The binder covered a patch of strand, loop and helix on 7,8-dihydroneopterin aldolase from Riesia, an enzyme of folate biosynthesis. On this surface a tryptophan, a phenylalanine and an isoleucine lay among lysines, an arginine and neutral polar groups.

The target had this sequence: MKKLFIEKLSVFTKVGVYDWEKKIKQRLLIDVQIFQKVHQTLFQNKSDCYLDYTIVSETIVDYLEKNSFKLIEDVAREVLDILSDQFLCSWIKITVFKPNAIPRAKVVGVSIERSLKD

The starting design was a helical minibinder of 94 residues: SQLAELERLLDLLVAAVENEDTGRMHERIDQLNRHISEMFRGDAAVRKWARETLGVIRKVKSDKDRKAIARLFAAHRLTIGREFHAAQEAAANN

Modelled complex:
Amino acid sequence: MKKLFIEKLSVFTKVGVYDWEKKIKQRLLIDVQIFQKVHQTLFQNKSDCYLDYTIVSETIVDYLEKNSFKLIEDVAREVLDILSDQFLCSWIKITVFKPNAIPRAKVVGVSIERSLKD
Amino acid sequence: SQLAELERLLDLLVAAVENEDTGRMHERIDQLNRHISEMFRGDAAVRKWARETLGVIRKVKSDKDRKAIARLFAAHRLTIGREFHAAQEAAANN
Repeated sequence: MKKLFIEKLSVFTKVGVYDWEKKIKQRLLIDVQIFQKVHQTLFQNKSDCYLDYTIVSETIVDYLEKNSFKLIEDVAREVLDILSDQFLCSWIKITVFKPNAIPRAKVVGVSIERSLKD
Repeated sequence: SQLAELERLLDLLVAAVENEDTGRMHERIDQLNRHISEMFRGDAAVRKWARETLGVIRKVKSDKDRKAIARLFAAHRLTIGREFHAAQEAAANN
């Protein structure tokens, strides 16, 4: 079992439901955790078993920077869907943080996880 | 200090926007662009984000929207400033 993680990946994206929020980008922080079962007898194509944290990071940043979202829940779900479709993983967890969203809180966030047994 | 000057300029920008003082607003935006460019020389993403957001503040026609965007931009100083302050403390301790 192999775990890849990325902590607090900084991305600027459009998020929010108000008209003025659609005119600017806001900073989000993304935590990624991916578990992958490594099986030696299945290593006929090494690219299918290899998790590259640079490619994972670039995939997230490129997608989020060119798209617009209403809720941070939507950001988390779409990131999880993209990574689960492009990479072989047995389990994936995405946490999205929105700093300064509430004056009395340092950060608010949402976390989703999905088991992908096949 | 660079953090104290950043916080001062952000407060002045918000005040100019709240008072609908267009001349002061443009002046504060110019000062912020220069200061952020120097303070965050090592972080192109923060510099690009700041320039683009300050540009929107300058161009948006709705005073309500301008105030909301300026307040959001100023609120990010707590996150950005904290990261910069932590880096300065690490360097001073070496």

Every verdict on binding here came from a prediction, and the structures too were computed rather than measured.

The starting binder met the target with its third and fourth helices. On helix 3, W49 lay against target F12 and K25 and hydrogen-bonded to the K25 backbone, while V56 touched target I24. On helix 4, D65, A68, I69 and L72 gathered around target W20, and D65 also formed a salt bridge with target K23. Further along, T79 and the backbone of A75 hydrogen-bonded to target N100, and E83 paired with target R27. Each candidate was made by changing the best binder so far, called the baseline, and was compared with it.

The first candidate combined T22D, A68P and H76Q, and it ranked far better. Binder H76 had only grazed target R27 and N100, whereas glutamine lay along R27 and hydrogen-bonded to its backbone. Proline at 68 kept alanine's contact with target W20, and position 22, on helix 2, had no lasting target contact in either form. The flexible glutamine amide was a plausible source of the gain, although the changes were not separated. All three entered the baseline.

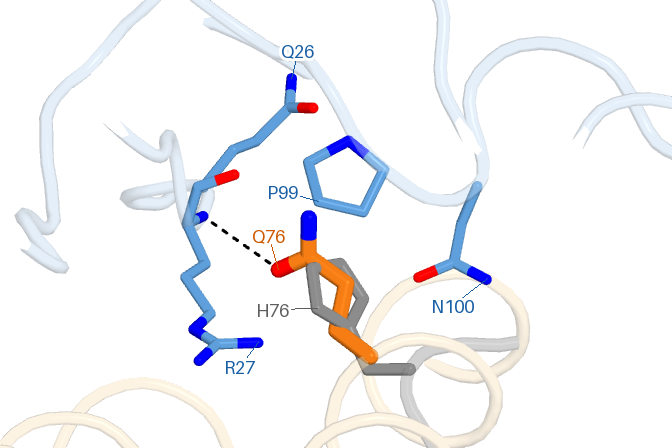
H76Q beside target Q26, R27, P99 and N100, with the old side chain in gray, the new one in orange and target residues in blue. In every panel, a dashed line is a polar contact in that particular model; the text goes by what most predictions agree on, which may be fewer bonds.

T53Q, on helix 3, left the ranking about where it was. Threonine had skimmed target I24 and K25, while the longer glutamine rested on K25 and hydrogen-bonded to its backbone. Binder V56 also reached target K23, and Q76 reached target N100. These added contacts brought no evident benefit, and threonine stayed.

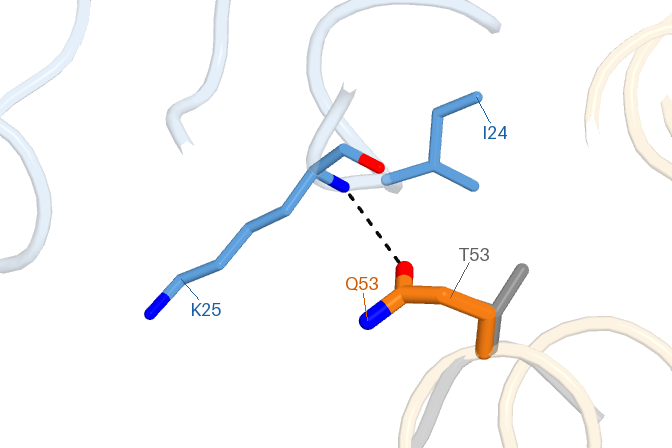
T53Q with target I24 and K25.

Together, R34S and P68G were predicted to diminish binding. Position 34, on helix 2, did not engage the target before or after, but glycine at 68 gave up most of proline's contact with target W20. Glycine has no side chain to lay against an indole ring and tends to loosen helices, which may explain the loss, though R34S could have contributed. Neither change was kept.

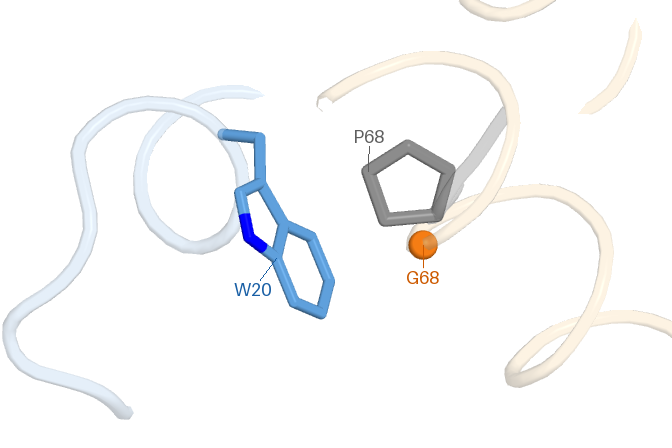
P68G with target W20.

The candidate carrying Q76L alone was expected to be a much weaker binder. It could not be placed on the target with confidence, so its contacts were unknown. Leucine is close to glutamine in size, but its side chain cannot hydrogen-bond to the backbone of target R27, which suggested that the polar tip mattered here. The baseline retained Q76.

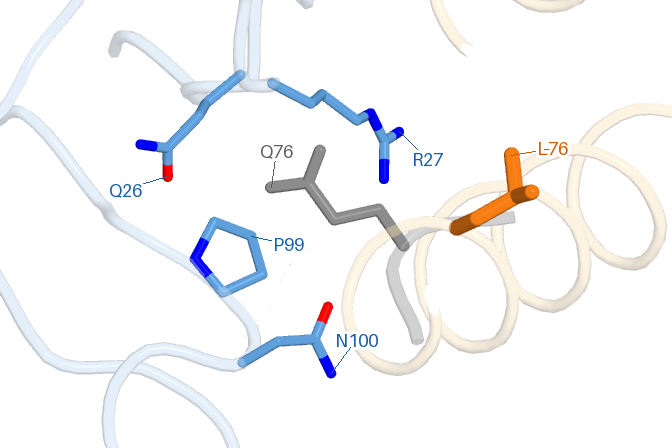
Q76L, with the variant laid onto the earlier design's pose, beside target Q26, R27, P99 and N100.

I69F, T79E and E83Q, all on helix 4, ranked far worse as a set and were discarded. In the baseline, I69 had nestled against target W20, K23 and I24, T79 had hydrogen-bonded to target N100, and E83 had paired with target R27. The candidate yielded no reliable bound structure. Crowding by the phenyl ring, a disturbed hydrogen bond and the lost charge at 83 were all possible causes.

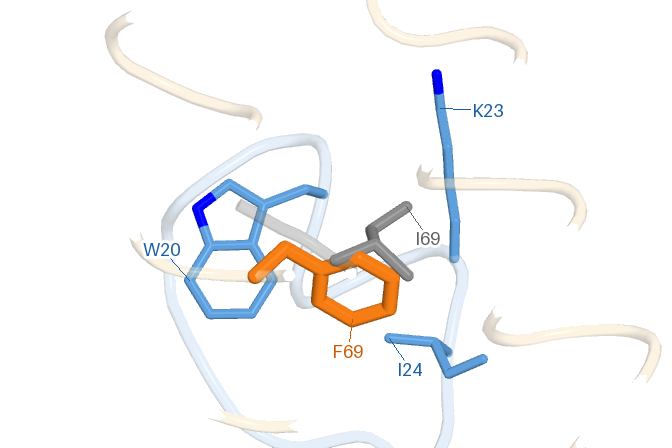
I69F among target W20, K23 and I24.

With A75G, predicted binding was essentially unchanged. The alanine methyl on helix 4 had rested on target N100, which glycine scarcely reached. That small contact therefore seemed dispensable, but removing it offered no advantage, and alanine remained.

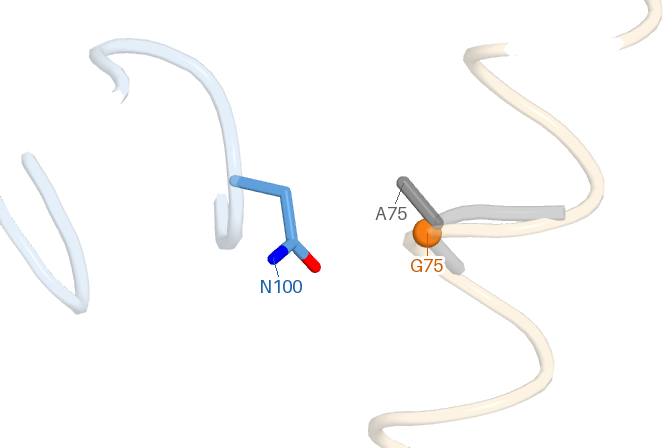
A75G with target N100.

E83I was predicted to diminish binding sharply. Glutamate had formed a salt bridge with target R27, whereas isoleucine made only glancing contact with the arginine. A branched hydrocarbon offers a guanidinium group neither an opposite charge nor hydrogen-bond acceptors. Because this change came alone, it gave good grounds to infer that the ion pair was important, and E83 was preserved.

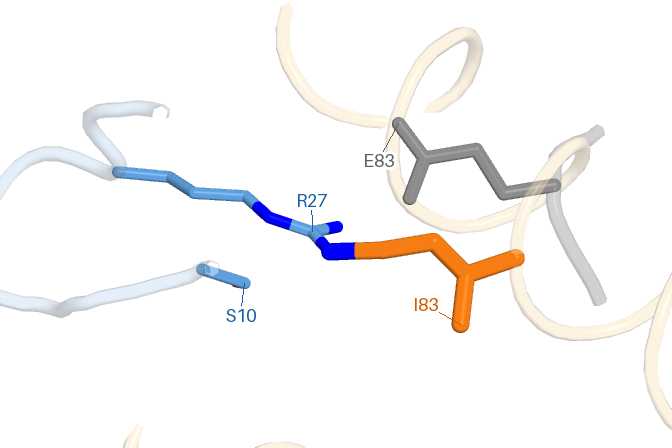
E83I, with the old binder laid onto the new pose, beside target S10 and R27.

A75Q ranked about level with the baseline and was not adopted. Glutamine rested on target N100 as alanine had, without adding a hydrogen bond. Having accepted both a smaller and a larger residue, position 75 appeared insensitive to size.

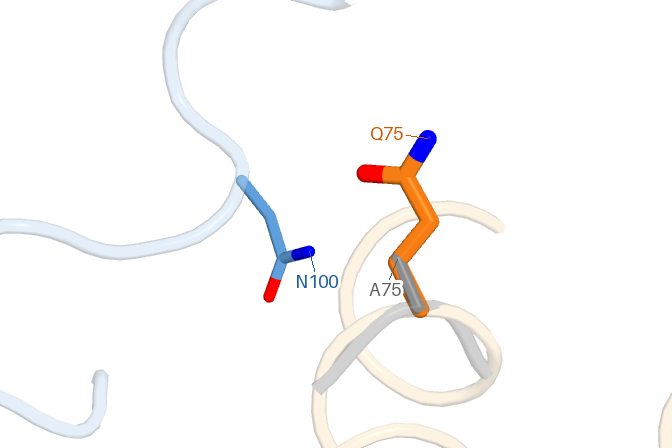
A75Q with target N100.

A candidate with A45K, V60K and I80L ranked far worse. On helix 3, A45 had brushed target F12, and its replacement formed a salt bridge with the target's E65. Loop residue V60 had leaned on target K23, so lysine there brought two positive charges close together. On helix 4, I80 had fitted against target F12 and R27, while leucine only grazed R27. The binder shifted, bringing T53 onto target I24 and binder T79 and E83 against target R27, but Q76 lost both its hydrogen bond and its packing with that arginine. The new contacts apparently could not repay what was disrupted, and the set was dropped.

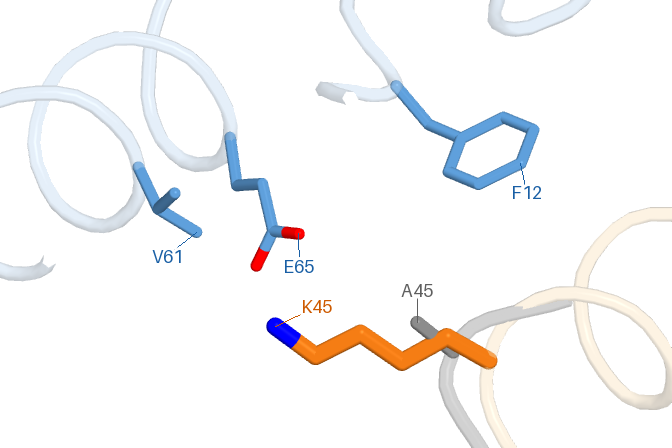
A45K with target F12, V61 and E65.

Combining I69V, A75L and E83R gave what was expected to be a far weaker binder. No dependable complex emerged to show what became of the old contacts with target W20, K23, I24, N100 and R27. Arginine at 83 would face target R27 with a like charge, making it a likely contributor, though the shorter valine or bulkier leucine might also have mattered. The baseline stood.

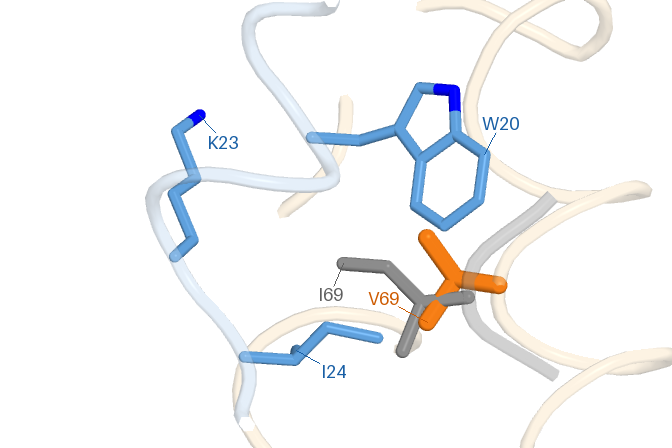
I69V among target W20, K23 and I24.

Q76F ranked far worse and was set aside. Where glutamine had held target R27, phenylalanine found no lasting partner, and the binder moved. Binder D65, P68 and I69 left target W20, which R71 now touched, while L78 met target N100 and R82 hydrogen-bonded to the backbone of target A105. As with leucine, a nonpolar side chain seemed unable to replace the amide's anchoring hydrogen bond.

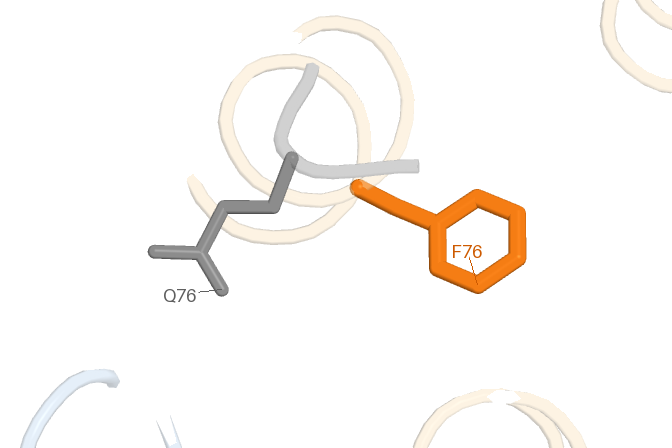
Q76F, with the old binder laid onto the new pose and no target residue near enough to draw.

K67R, P68K and L72S together made little difference to predicted binding. Position 67 stayed clear of the target, and lysine at 68 took over proline's contact with target W20, plausibly through its methylene chain. Serine at 72 still touched W20 but lost leucine's reach to target I24 and Q26. Binder Q76 ceased to lie along target R27, yet kept its hydrogen bond. This stretch of helix 4 seemed accommodating, although opposing effects could have cancelled. None of the changes was retained.

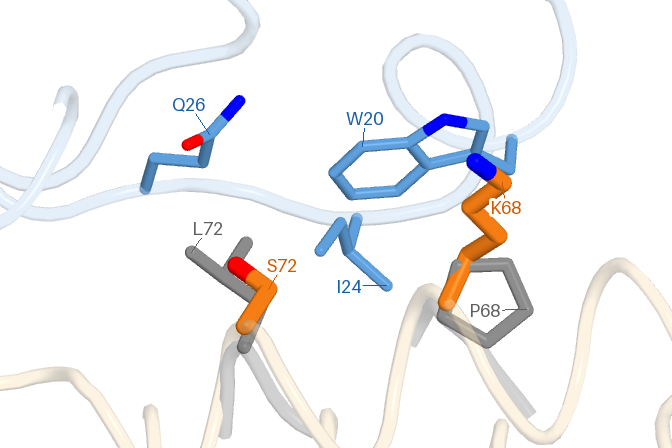
L72S and P68K with target W20, I24 and Q26.

G42H was predicted to boost binding and joined the baseline. Neither glycine nor histidine at this loop position made a persistent contact with the target, so the interface offered no explanation. An effect on the loop's flexibility was conceivable.

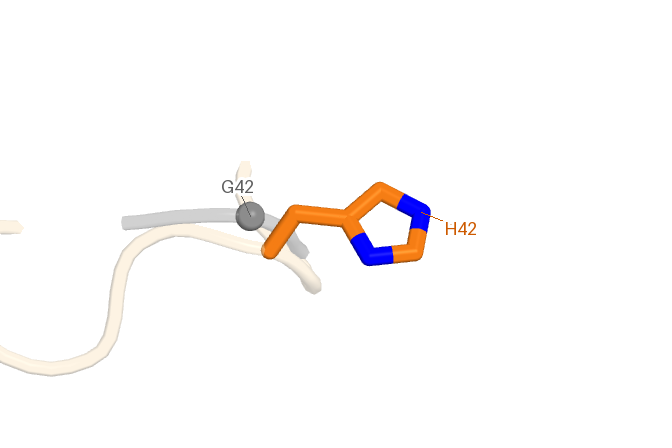
G42H, with no target residue near enough to draw.

The candidate bearing W49H, V60K and A75K ranked worse and was passed over. Histidine preserved tryptophan's contacts with target F12 and K25, including the backbone hydrogen bond, but offered a smaller ring. Lysine at 60 lost valine's faint contact with target K23, lysine at 75 still rested on target N100, and binder Q76 no longer lay along target R27. Less aromatic surface, or more positive charge near a basic patch, might have been responsible.

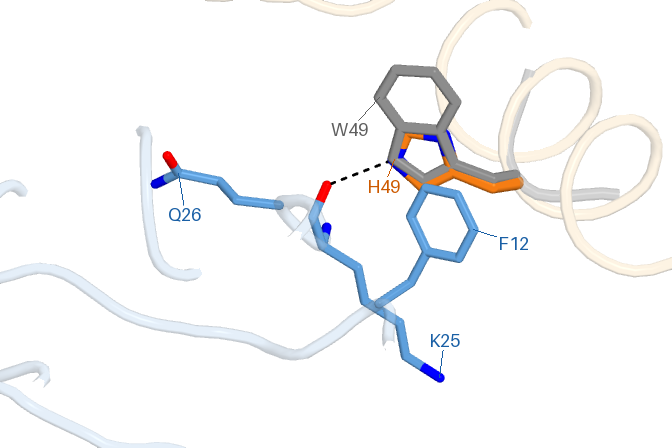
W49H with target F12, K25 and Q26.

With E27L and R77M, the design was expected to be a stronger binder, and both changes were carried forward. Neither binder position, on helices 2 and 4 respectively, engaged the target steadily before or after. Elsewhere, Q76 gained contact with target N100 and D65 lost its salt bridge with target K23. Replacing two charged residues with nonpolar ones may have adjusted the binder's own packing, but the contacts did not settle the cause.

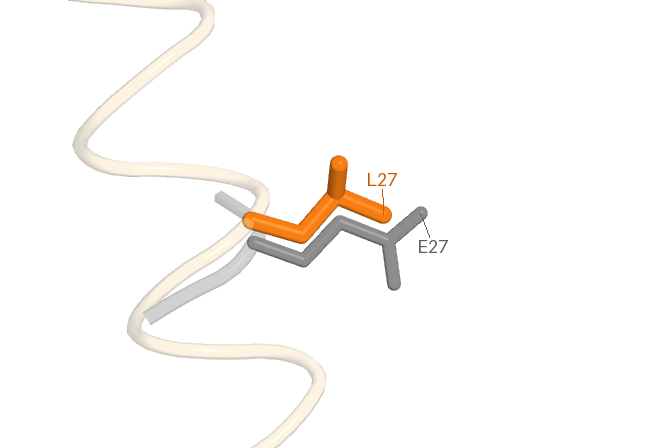
Binder change E27L, with no target residue near enough to draw.

Q76R paired with I80L was predicted to diminish binding. Arginine touched target N100 and hydrogen-bonded to its backbone, giving up glutamine's hold on target R27. Leucine at 80 kept contact with R27 but missed target F12. Binder L72 gained target I24, while A75 slipped from N100. Either the redirected hydrogen bond or the different branching at 80 could have been costly, and both changes were dropped.

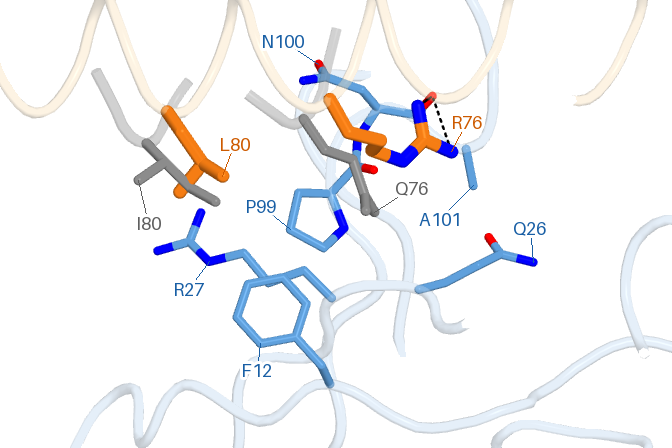
Q76R and I80L with target F12, Q26, R27, P99, N100 and A101.

W49I, P68I and Q76T ranked worse in combination and were not kept. Isoleucine at 49 still lay against target F12 and K25, isoleucine at 68 against target W20, and threonine at 76 against target R27, though no longer N100. The hydrogen bonds to the backbones of K25 and R27 were both gone, suggesting that packing alone could not stand in for them.

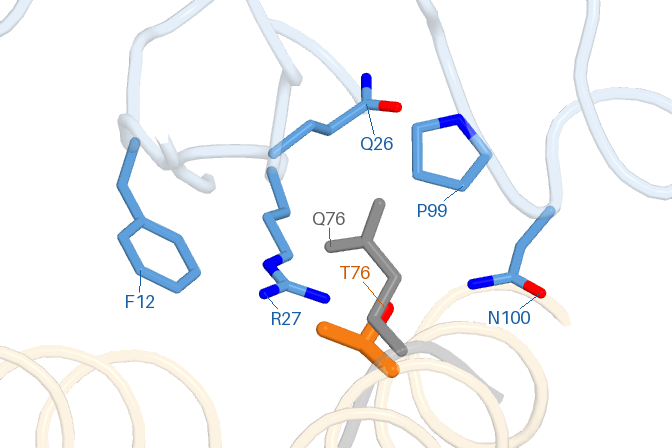
Q76T with target F12, Q26, R27, P99 and N100.

V60T left the ranking much the same, so valine remained. Threonine, similar in shape but more polar, only brushed target K23 where valine had leaned on it, and binder D65 recovered its salt bridge with that lysine. The two effects may have been small or may have offset each other.

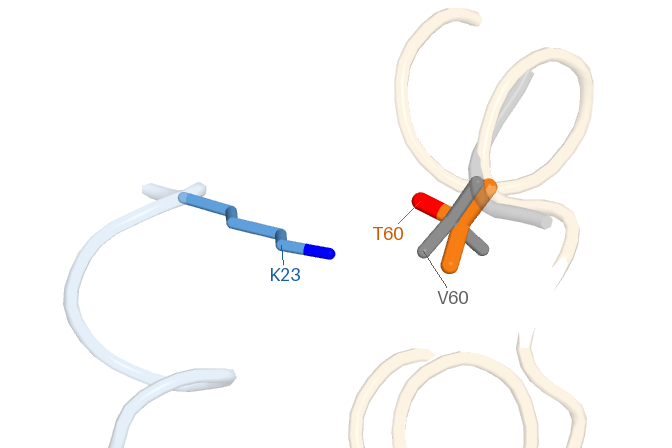
V60T with target K23.

The best design carried T22D, E27L, G42H, A68P, H76Q and R77M. It ranked far better than the starting binder, and its interface was predicted with confidence.

It had this sequence: SQLAELERLLDLLVAAVENEDDGRMHLRIDQLNRHISEMFRHDAAVRKWARETLGVIRKVKSDKDRKPIARLFAAQMLTIGREFHAAQEAAANN

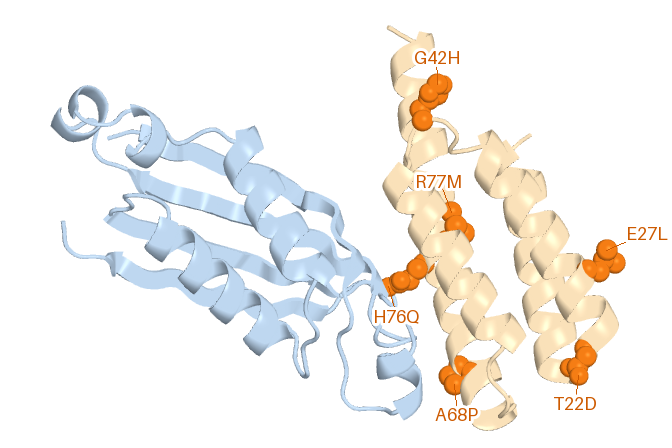
The whole final complex, with the target in pale blue, the binder in pale orange and side chains that differ from the start as orange spheres.

The predictions favored a binder that held target R27 in two ways, with glutamine at 76 bonding to its backbone and glutamate at 83 pairing with its charge. Single changes supported these two most directly. Combined changes pointed, less certainly, to tryptophan at 49 against target F12 and K25, isoleucine at 80 against F12 and R27, and isoleucine at 69 against W20, K23 and I24. Binder V56, V60, D65, P68 and L72 completed the cover around target W20, K23 and I24. Positions 53 and 75 tolerated substitution, and some gains came away from the interface, with histidine at 42 and the leucine and methionine pair at 27 and 77. The predictions weighed most clearly against nonpolar replacements at 76 and loss of the negative charge at 83, and more tentatively against glycine at 68 and lysine at 60, beside an already basic surface.